Nanobody replacements at a tryptophan-bearing site on TssL

A tryptophan projects from a helix of the target, the long form of the type VI secretion protein TssL from an unclassified Pseudoalteromonas, just past a proline-containing loop. The binder is a nanobody, numbered sequentially along its chain. Nothing here is measured in a lab: structures and outcomes alike are computed.

Target: MVVKKSNDRIRISIKSESLFNQGNSQLLPSFQPILEKLALSLEGTKGRILITGHTDDTPISTDRYPSNWHLSLARATQVANSMAKSTNLSGRLWPEGKGAAEPIASNSDSASRSLNRRIEIDLLF

Starting nanobody: QVQLQESGGGLVQAGGSLRLSCAASGTTFSNVIMGWYRQAPGKQREWVAGIFNERRPKYADFVKGRFTISRDNAKNTVFLQMNSLKPEDTAVYYCNRHELGGGGRPSPWGKGTQVTVSS

Here is the predicted structure of the unmutated complex.
Amino acid sequence: MVVKKSNDRIRISIKSESLFNQGNSQLLPSFQPILEKLALSLEGTKGRILITGHTDDTPISTDRYPSNWHLSLARATQVANSMAKSTNLSGRLWPEGKGAAEPIASNSDSASRSLNRRIEIDLLF
Amino acid sequence: QVQLQESGGGLVQAGGSLRLSCAASGTTFSNVIMGWYRQAPGKQREWVAGIFNERRPKYADFVKGRFTISRDNAKNTVFLQMNSLKPEDTAVYYCNRHELGGGGRPSPWGKGTQVTVSS
């Protein structure tokens, strides 16, 4: 989990492997308490909370996930649903999927590809 | 029970345009992707375009700006505007509802609408 502050937002980046099993959008039980703590800390703030899913460039096309966009959006939606569960955040949470369109590292090796498989949670000022 | 009916297909010359419509009943657009798919003879069905909430359309790479998905919530209808059509766009086009929660399963497929692009 990496936290960065910029002029227009606070960004929390979480590797997808901490949140989900491979190819899945169901949240791992081990991370649910961490998401709950994060959600409670955001209740004292104002503004939109954008939750963006990202994949690496390995193409997927299954009945459940027809594209990387579908998987990334499903993952962002599940994070948003978990954060809304015991908080007042539901109207502020905005799930988004980017599929593989916005890499932050090369897709050429395993370590770099793992950096692209992530959820970004943005508190917008 | 979700019911989806596609229409608007036909025969057009390469470079031409068509607008496909998908009338939906028994569904809501909340927490779902409404999408267009296509299946050419001998090929697997492939995703073309999707819209999650009315403000965030997405497209398969092969679309390259030629198609636009939109929806009219008052009429419970999804559209696919198809411009600059090529012969490789020839296929049966389907719309479908993709639920993001509860297993992420698409709705049953309808009959689709045939698009034929001649050279």
């Amino acid at each position: 989990m990496v936290v960065k502050k910029s002029n227009d937002r606070i960004r929390i980046s979480i590797k997808s492997e901490s949140l989900f099993n491979q190819g899945n959008s169901q949240l791992l039980p081990s991370f649910q308490p961490i998401l709950e703590k994060l959600a409670l800390s955001l209740e004292g703030t104002k503004g939109r909370i954008l939750i963006t899913g990202h994949t690496d460039d390995t193409p997927i096309s299954t009945d459940r996930y027809p594209s990387n966009w579908h998987l990334s959006l499903a993952r962002a939606t599940q994070v948003a649903n978990s954060m809304a569960k015991s908080t007042n955040l539901s109207g502020r949470l905005w799930p988004e999927g980017k599929g593989a369109a916005e890499p932050i590292a090369s897709n050429s090796d395993s370590a770099s590809r793992s950096l692209n498989r992530r959820i970004e949670i943005d508190l917008l000022f | 029970q979700v019911q989806l009916q596609e229409s608007g297909g036909g025969l057009v010359q390469a470079g031409g345009s068509l607008r496909l419509s998908c009338a939906a009943s028994g569904t809501t657009f909340s927490n779902v992707i409404m999408g267009w798919y296509r299946q050419a003879p001998g090929k697997q069905r492939e995703w073309v375009a999707g819209i999650f909430n009315e403000r965030r359309p997405k497209y398969a790479d092969f679309v390259k700006g030629r198609f636009t998905i939109s929806r009219d919530n008052a009429k419970n209808t999804v559209f696919l505007q198809m411009n600059s059509l090529k012969p490789e766009d020839t296929a049966v086009y389907y719309c479908n509802r993709h639920e993001l929660g509860g297993g992420g399963r698409p709705s049953p497929w309808g009959k689709g609408t045939q698009v034929t692009v001649s050279s």

Initially, the binder's Ile33, Trp47 and Lys58 surround target Trp69. Binder Tyr37, Trp47 and His98 meet target Pro66, while binder Phe52 and Leu100 lie against target Leu73. Each trial modifies the current lead and is compared with it. Replacements always name binder residues.

The bottom line on His98Glu is much poorer predicted binding. The CDR3 histidine touches target Arg64, Pro66 and His70 and hydrogen-bonds to the Arg64 backbone. With glutamate, no reliable complex emerges, perhaps because a carboxylate suits this partly enclosed spot less than a ring does.

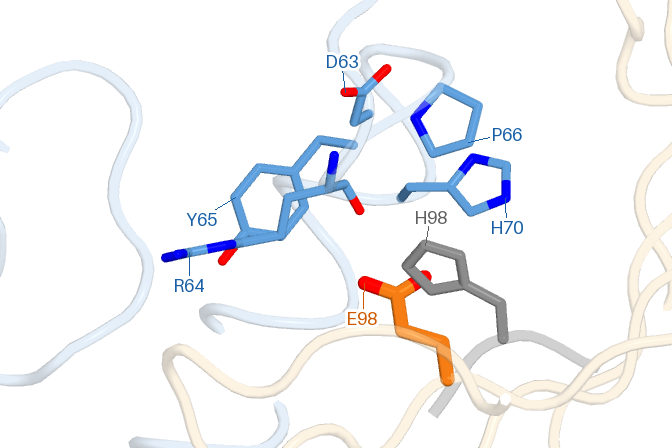
His98Glu beside target Arg64, Pro66 and His70, with the old side chain gray, the new one orange and target residues blue. Only one of the repeated predictions is pictured each time, with dashes for its possible hydrogen bonds; the description keeps to bonds found in a majority of the models.

Given Arg105Ile, the variant is expected to surpass the current lead, and replaces it. Neither side chain holds a steady target contact from this CDR3 position, and binder Phe52 loses touch with target Pro95. The contacts do not explain the gain.

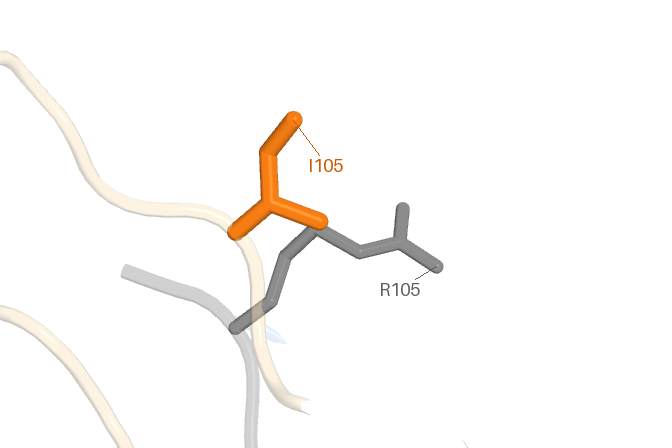
Arg105Ile, with no target residue near enough to draw.

Ile51Ala looks like a wash in the prediction and is not kept. Both side chains at this CDR2 position only graze target Trp69, so the extra bulk apparently adds little.

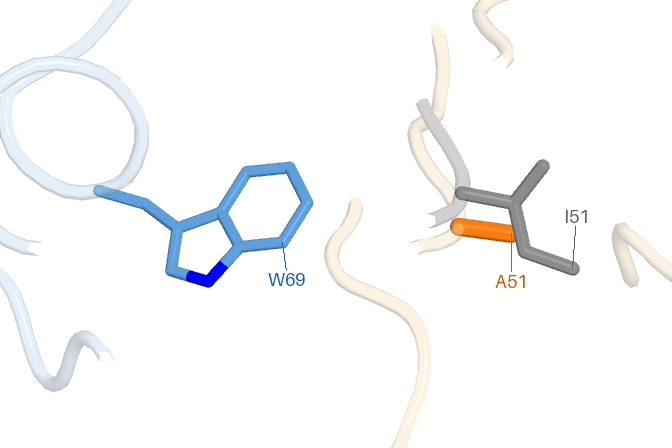
Ile51Ala near target Trp69.

For Lys58Asn, the verdict is improved predicted binding, and it is carried forward. Both CDR2 residues rest against target Trp69, where a short, neutral amide may sit more comfortably than a long, charged chain. The gain comes despite binder Arg56 nearing the like-charged target Lys98 and binder Gly103 losing its backbone hydrogen bond to target Arg64.

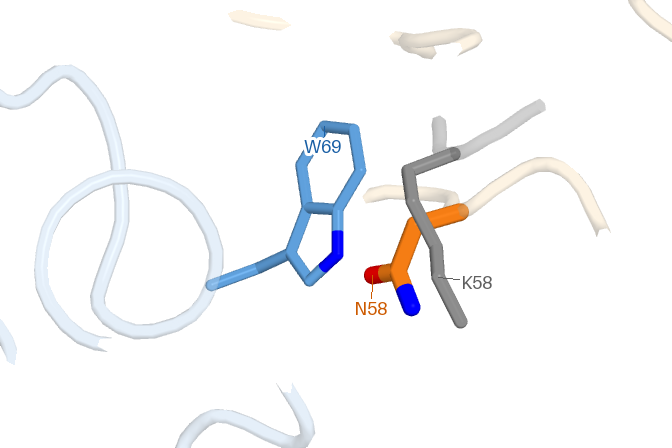
Lys58Asn beside target Trp69.

With Arg56Glu, the variant is expected to roughly equal the current lead, which stays. Reversing this CDR2 charge removes the repulsion from target Lys98, and glutamate touches target Glu96 and hydrogen-bonds to Trp69 and the Gly97 backbone. Binder Arg55, however, loses its bond to the target Pro95 backbone, so the changes may cancel.

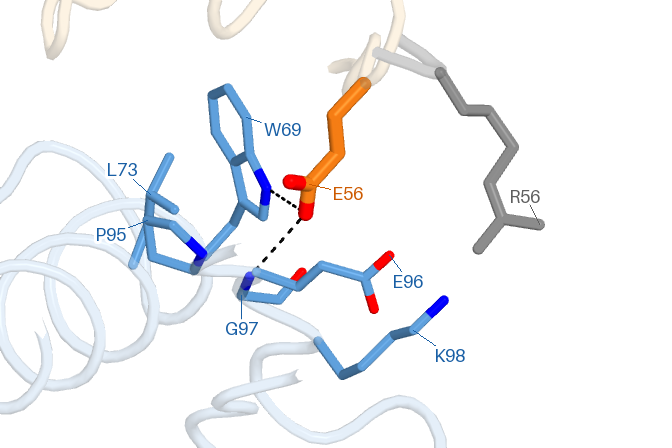
Arg56Glu among target Trp69, Glu96, Gly97 and Lys98.

The Glu54Asp/Arg56Ser/Gly101Thr mutant looks like a large step backward in the model, yielding no dependable pose. Beforehand, Glu54 in CDR2 and Gly101 in CDR3 have no steady target contact, and Arg56 sits near target Lys98. This trial cannot assign the loss to any one replacement.

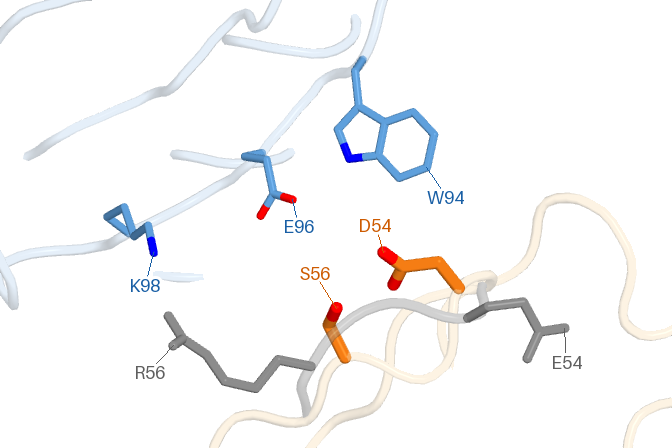
Arg56Ser and Glu54Asp laid onto the earlier design's pose, with target Trp94, Glu96 and Lys98.

Gly50Lys comes down to far poorer predicted binding. The CDR2 glycine just brushes target Trp69, and with lysine the model cannot place the binder confidently. There is probably no room for a long, charged chain so close to the indole.

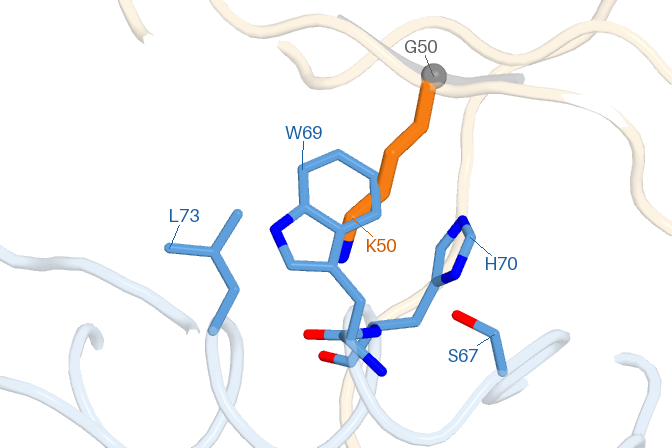
Gly50Lys laid onto the earlier design's pose, with target Ser67, Trp69, His70 and Leu73.

Given His98Phe/Gly101Thr/Gly104Glu, all in CDR3, the variant is expected to outdo the current lead, and all three are kept. His98 touches target Pro66 and bonds to the Asp63 backbone, whereas phenylalanine nestles against Tyr65, Pro66 and His70, a cluster of rings that plausibly suits it. Thr101 adds a backbone hydrogen bond to target Gln78, and position 104 still only skims Arg64. Binder Arg56 trades proximity to target Lys98 for a salt bridge with Glu96, while binder Arg55 releases target Trp94 and Pro95. Credit cannot be divided from this trial alone.

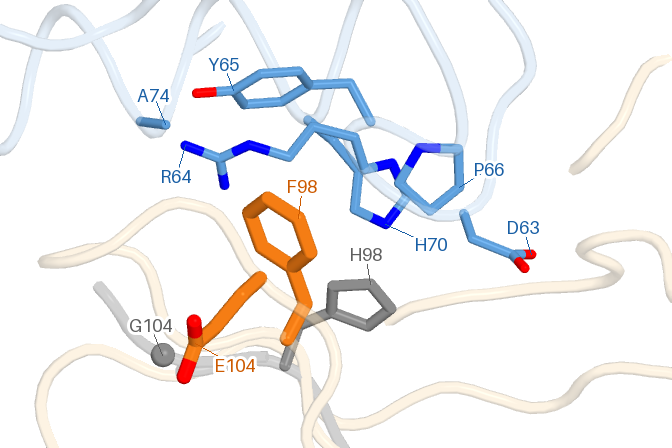
His98Phe and Gly104Glu with target Arg64, Tyr65, Pro66 and His70.

As modelled, Ile51Phe/Phe52Val/Leu100Tyr is a major step backward. Position 51 still hardly reaches target Trp69, and Val52 keeps phenylalanine's contacts with Trp69 and Leu73. Leu100 spans target Leu73, Ala74 and Thr77, but tyrosine retains only Thr77, and binder Phe98 loses target Tyr65. New hydrogen bonds from binder Tyr37 to target His70 and binder Arg55 to the target Pro95 backbone do not compensate. Poorer nonpolar packing is a likely cause, though no replacement is isolated.

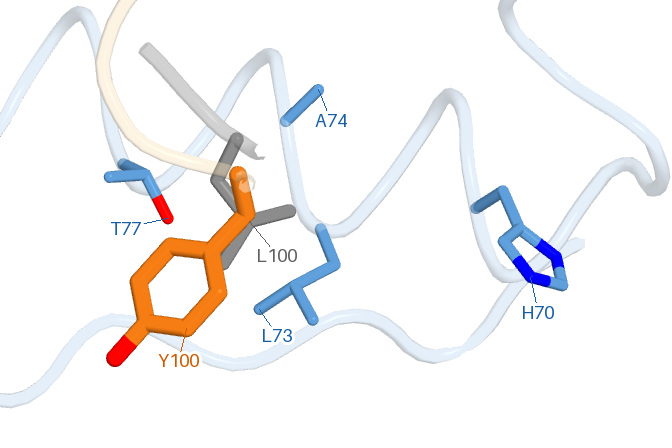
Leu100Tyr against target Leu73, Ala74 and Thr77.

The upshot of Pro57Ile is poorer predicted binding. The CDR2 proline has no steady target contact, and isoleucine merely grazes Trp69, while binder Phe52 loses its contact with that tryptophan. Proline's rigidity may help position the loop.

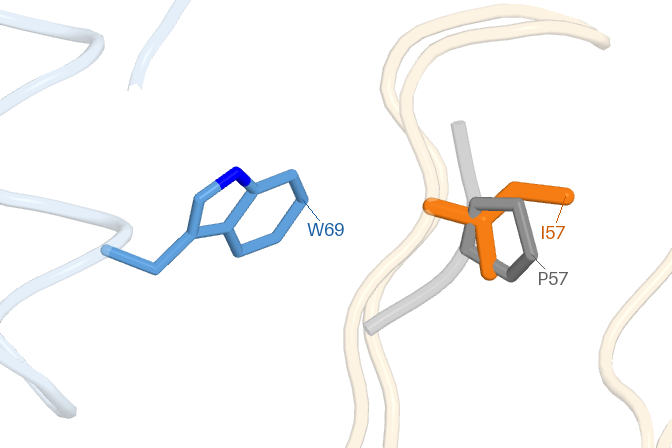
Pro57Ile near target Trp69.

With Ile33Phe, the variant is expected to fall far short of the current lead. The CDR1 isoleucine fits against target Trp69, His70 and Leu73, and phenylalanine leaves no credible pose. The larger, rigid ring probably overfills that space.

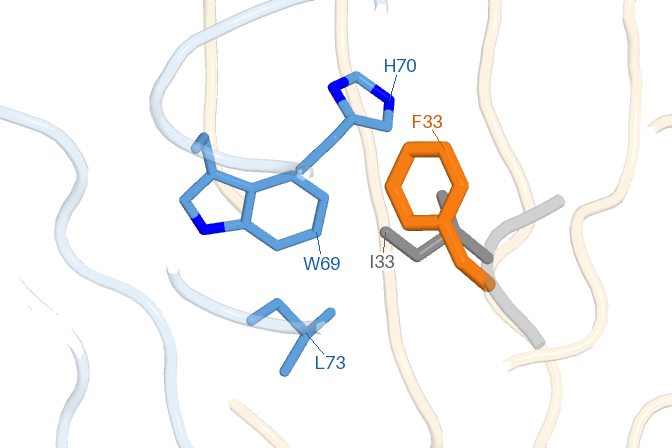
Ile33Phe among target Trp69, His70 and Leu73.

Glu99Asp/Gly102Leu looks like an improvement in the prediction and becomes the current lead. Neither acid at 99 steadily touches the target, and position 102 keeps its backbone hydrogen bond to target Arg64. The pair may favor a suitable CDR3 shape, but the contacts offer no explanation.

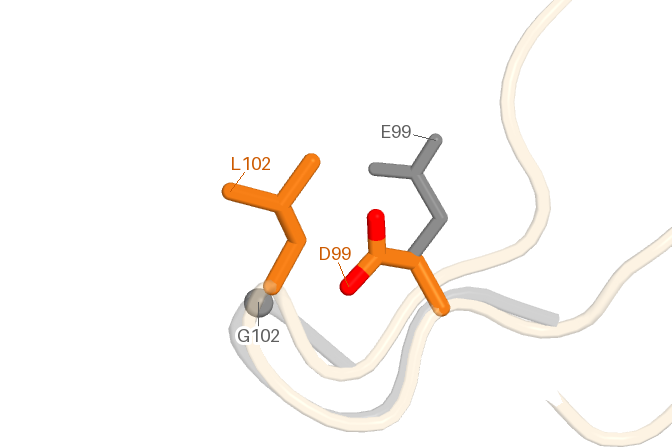
Gly102Leu and Glu99Asp, with no target residue near enough to draw.

The bottom line on Phe98His is much weaker predicted binding. Histidine bonds to the target Arg64 backbone but gives up phenylalanine's packing against Tyr65, Pro66 and His70, and binder Leu102 loses its own bond to Arg64. This reversion isolates position 98 and suggests that nonpolar ring packing is worth more here than a hydrogen bond.

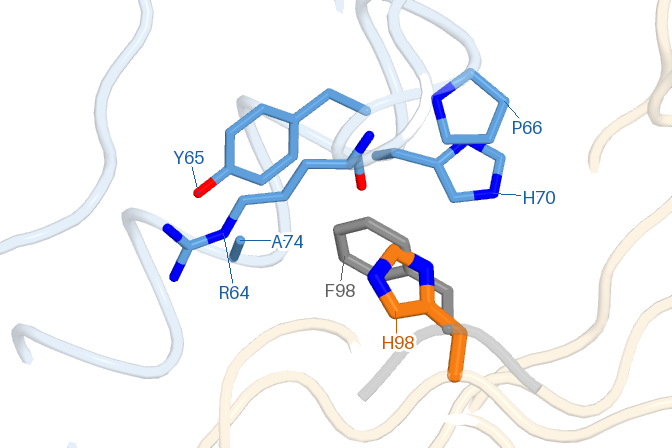
Phe98His with target Arg64, Tyr65, Pro66 and His70.

Given Pro106Leu, the variant is expected to bind about as well as the current lead, and is not adopted. Neither residue at this CDR3 position keeps a target contact, consistent with a tolerant spot outside the interface.

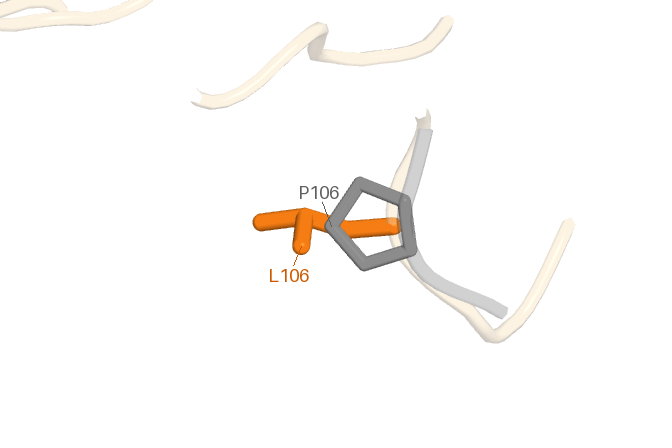
Pro106Leu, with no target residue near enough to draw.

The Asn58Gly/Glu104Gly mutant looks like a step backward in the model. Asparagine's packing on target Trp69 dwindles to a glancing touch, while position 104 stays marginal to target Arg64. Lost cover on the tryptophan is a plausible cause, although either glycine could also loosen its loop.

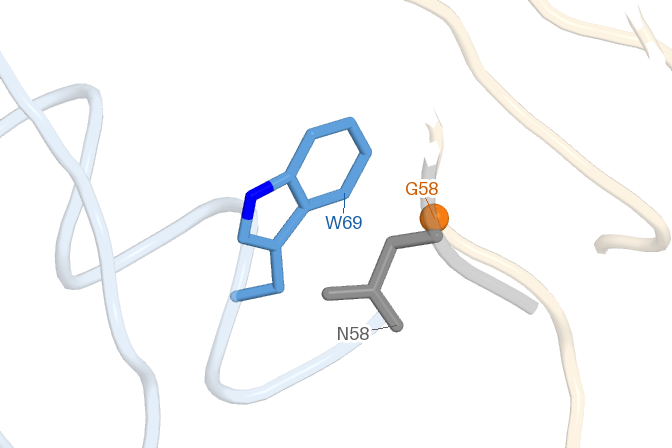
Asn58Gly beside target Trp69.

For Phe52Thr/Arg56Ser, the result is far poorer predicted binding. Phenylalanine lies against target Trp69 and Leu73, whereas the small, polar threonine scarcely reaches Trp69. Serine also drops the hydrogen bond that Arg56 now makes to the target Pro95 backbone.

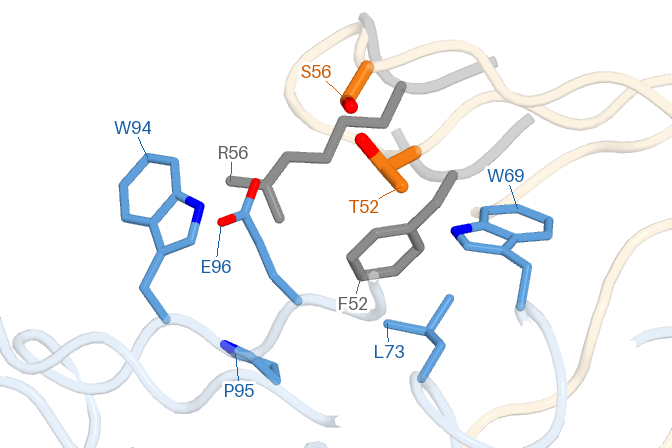
Phe52Thr and Arg56Ser with target Trp69, Leu73, Pro95 and Glu96.

With Arg56Ser alone, the variant is expected to roughly match the current lead, which is retained. Serine gives up the bond to target Pro95 and only brushes Trp69, at little apparent cost. That points to Phe52Thr as the main liability in the preceding pair. It also casts suspicion on Glu54Asp in the earlier triple, since Gly101Thr is now part of the lead, though the combination or its background could be responsible.

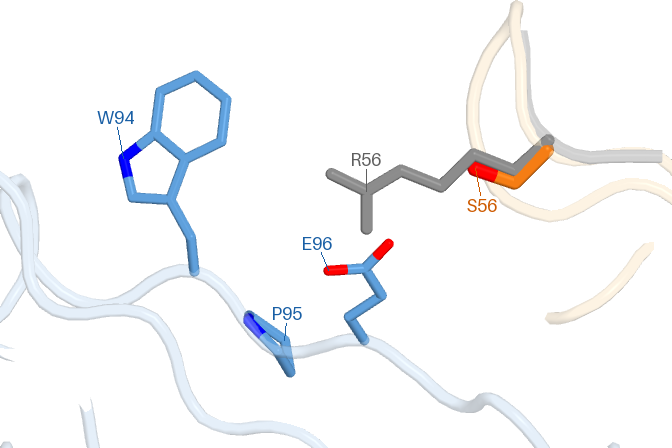
Arg56Ser near target Trp94, Pro95 and Glu96.

The best design overall carries Lys58Asn/His98Phe/Glu99Asp/Gly101Thr/Gly102Leu/Gly104Glu/Arg105Ile. It is predicted to bind far better than the starting nanobody, with a confidently modelled interface.

Final nanobody: QVQLQESGGGLVQAGGSLRLSCAASGTTFSNVIMGWYRQAPGKQREWVAGIFNERRPNYADFVKGRFTISRDNAKNTVFLQMNSLKPEDTAVYYCNRFDLTLGEIPSPWGKGTQVTVSS

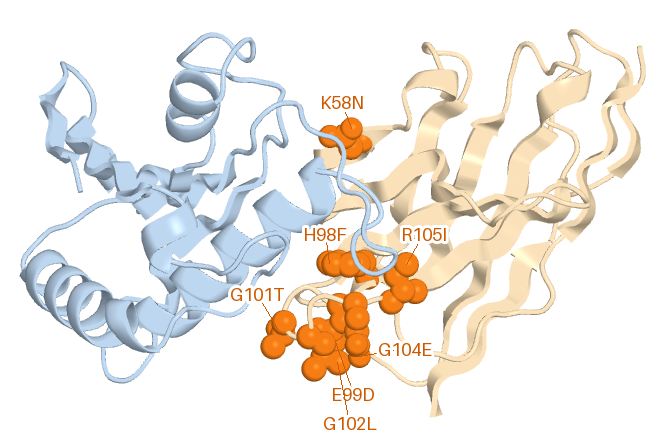
The final complex, with the target pale blue, the binder pale orange and side chains that differ from the start as orange spheres.

The predictions favor close, mostly nonpolar cover over target Trp69, His70 and Leu73 and the neighboring Tyr65 and Pro66. On the binder, that means a compact branched side chain at 33, phenylalanine at 52 and 98, and probably leucine at 100. Framework Tyr37 and Trp47 also line this patch, though neither is varied. Around target Trp69, the predictions favor binder Gly50, Pro57 and Asn58. The CDR3 backbone completes the interface, bonding from 101 to target Gln78 and from 102 and 103 to target Arg64, while binder positions 51, 56 and 106 each tolerate some change. The predictions argue against extra bulk at binder 33 or 50, a small polar residue at 52, and exchanging the nonpolar ring at 98 for a polar or acidic side chain.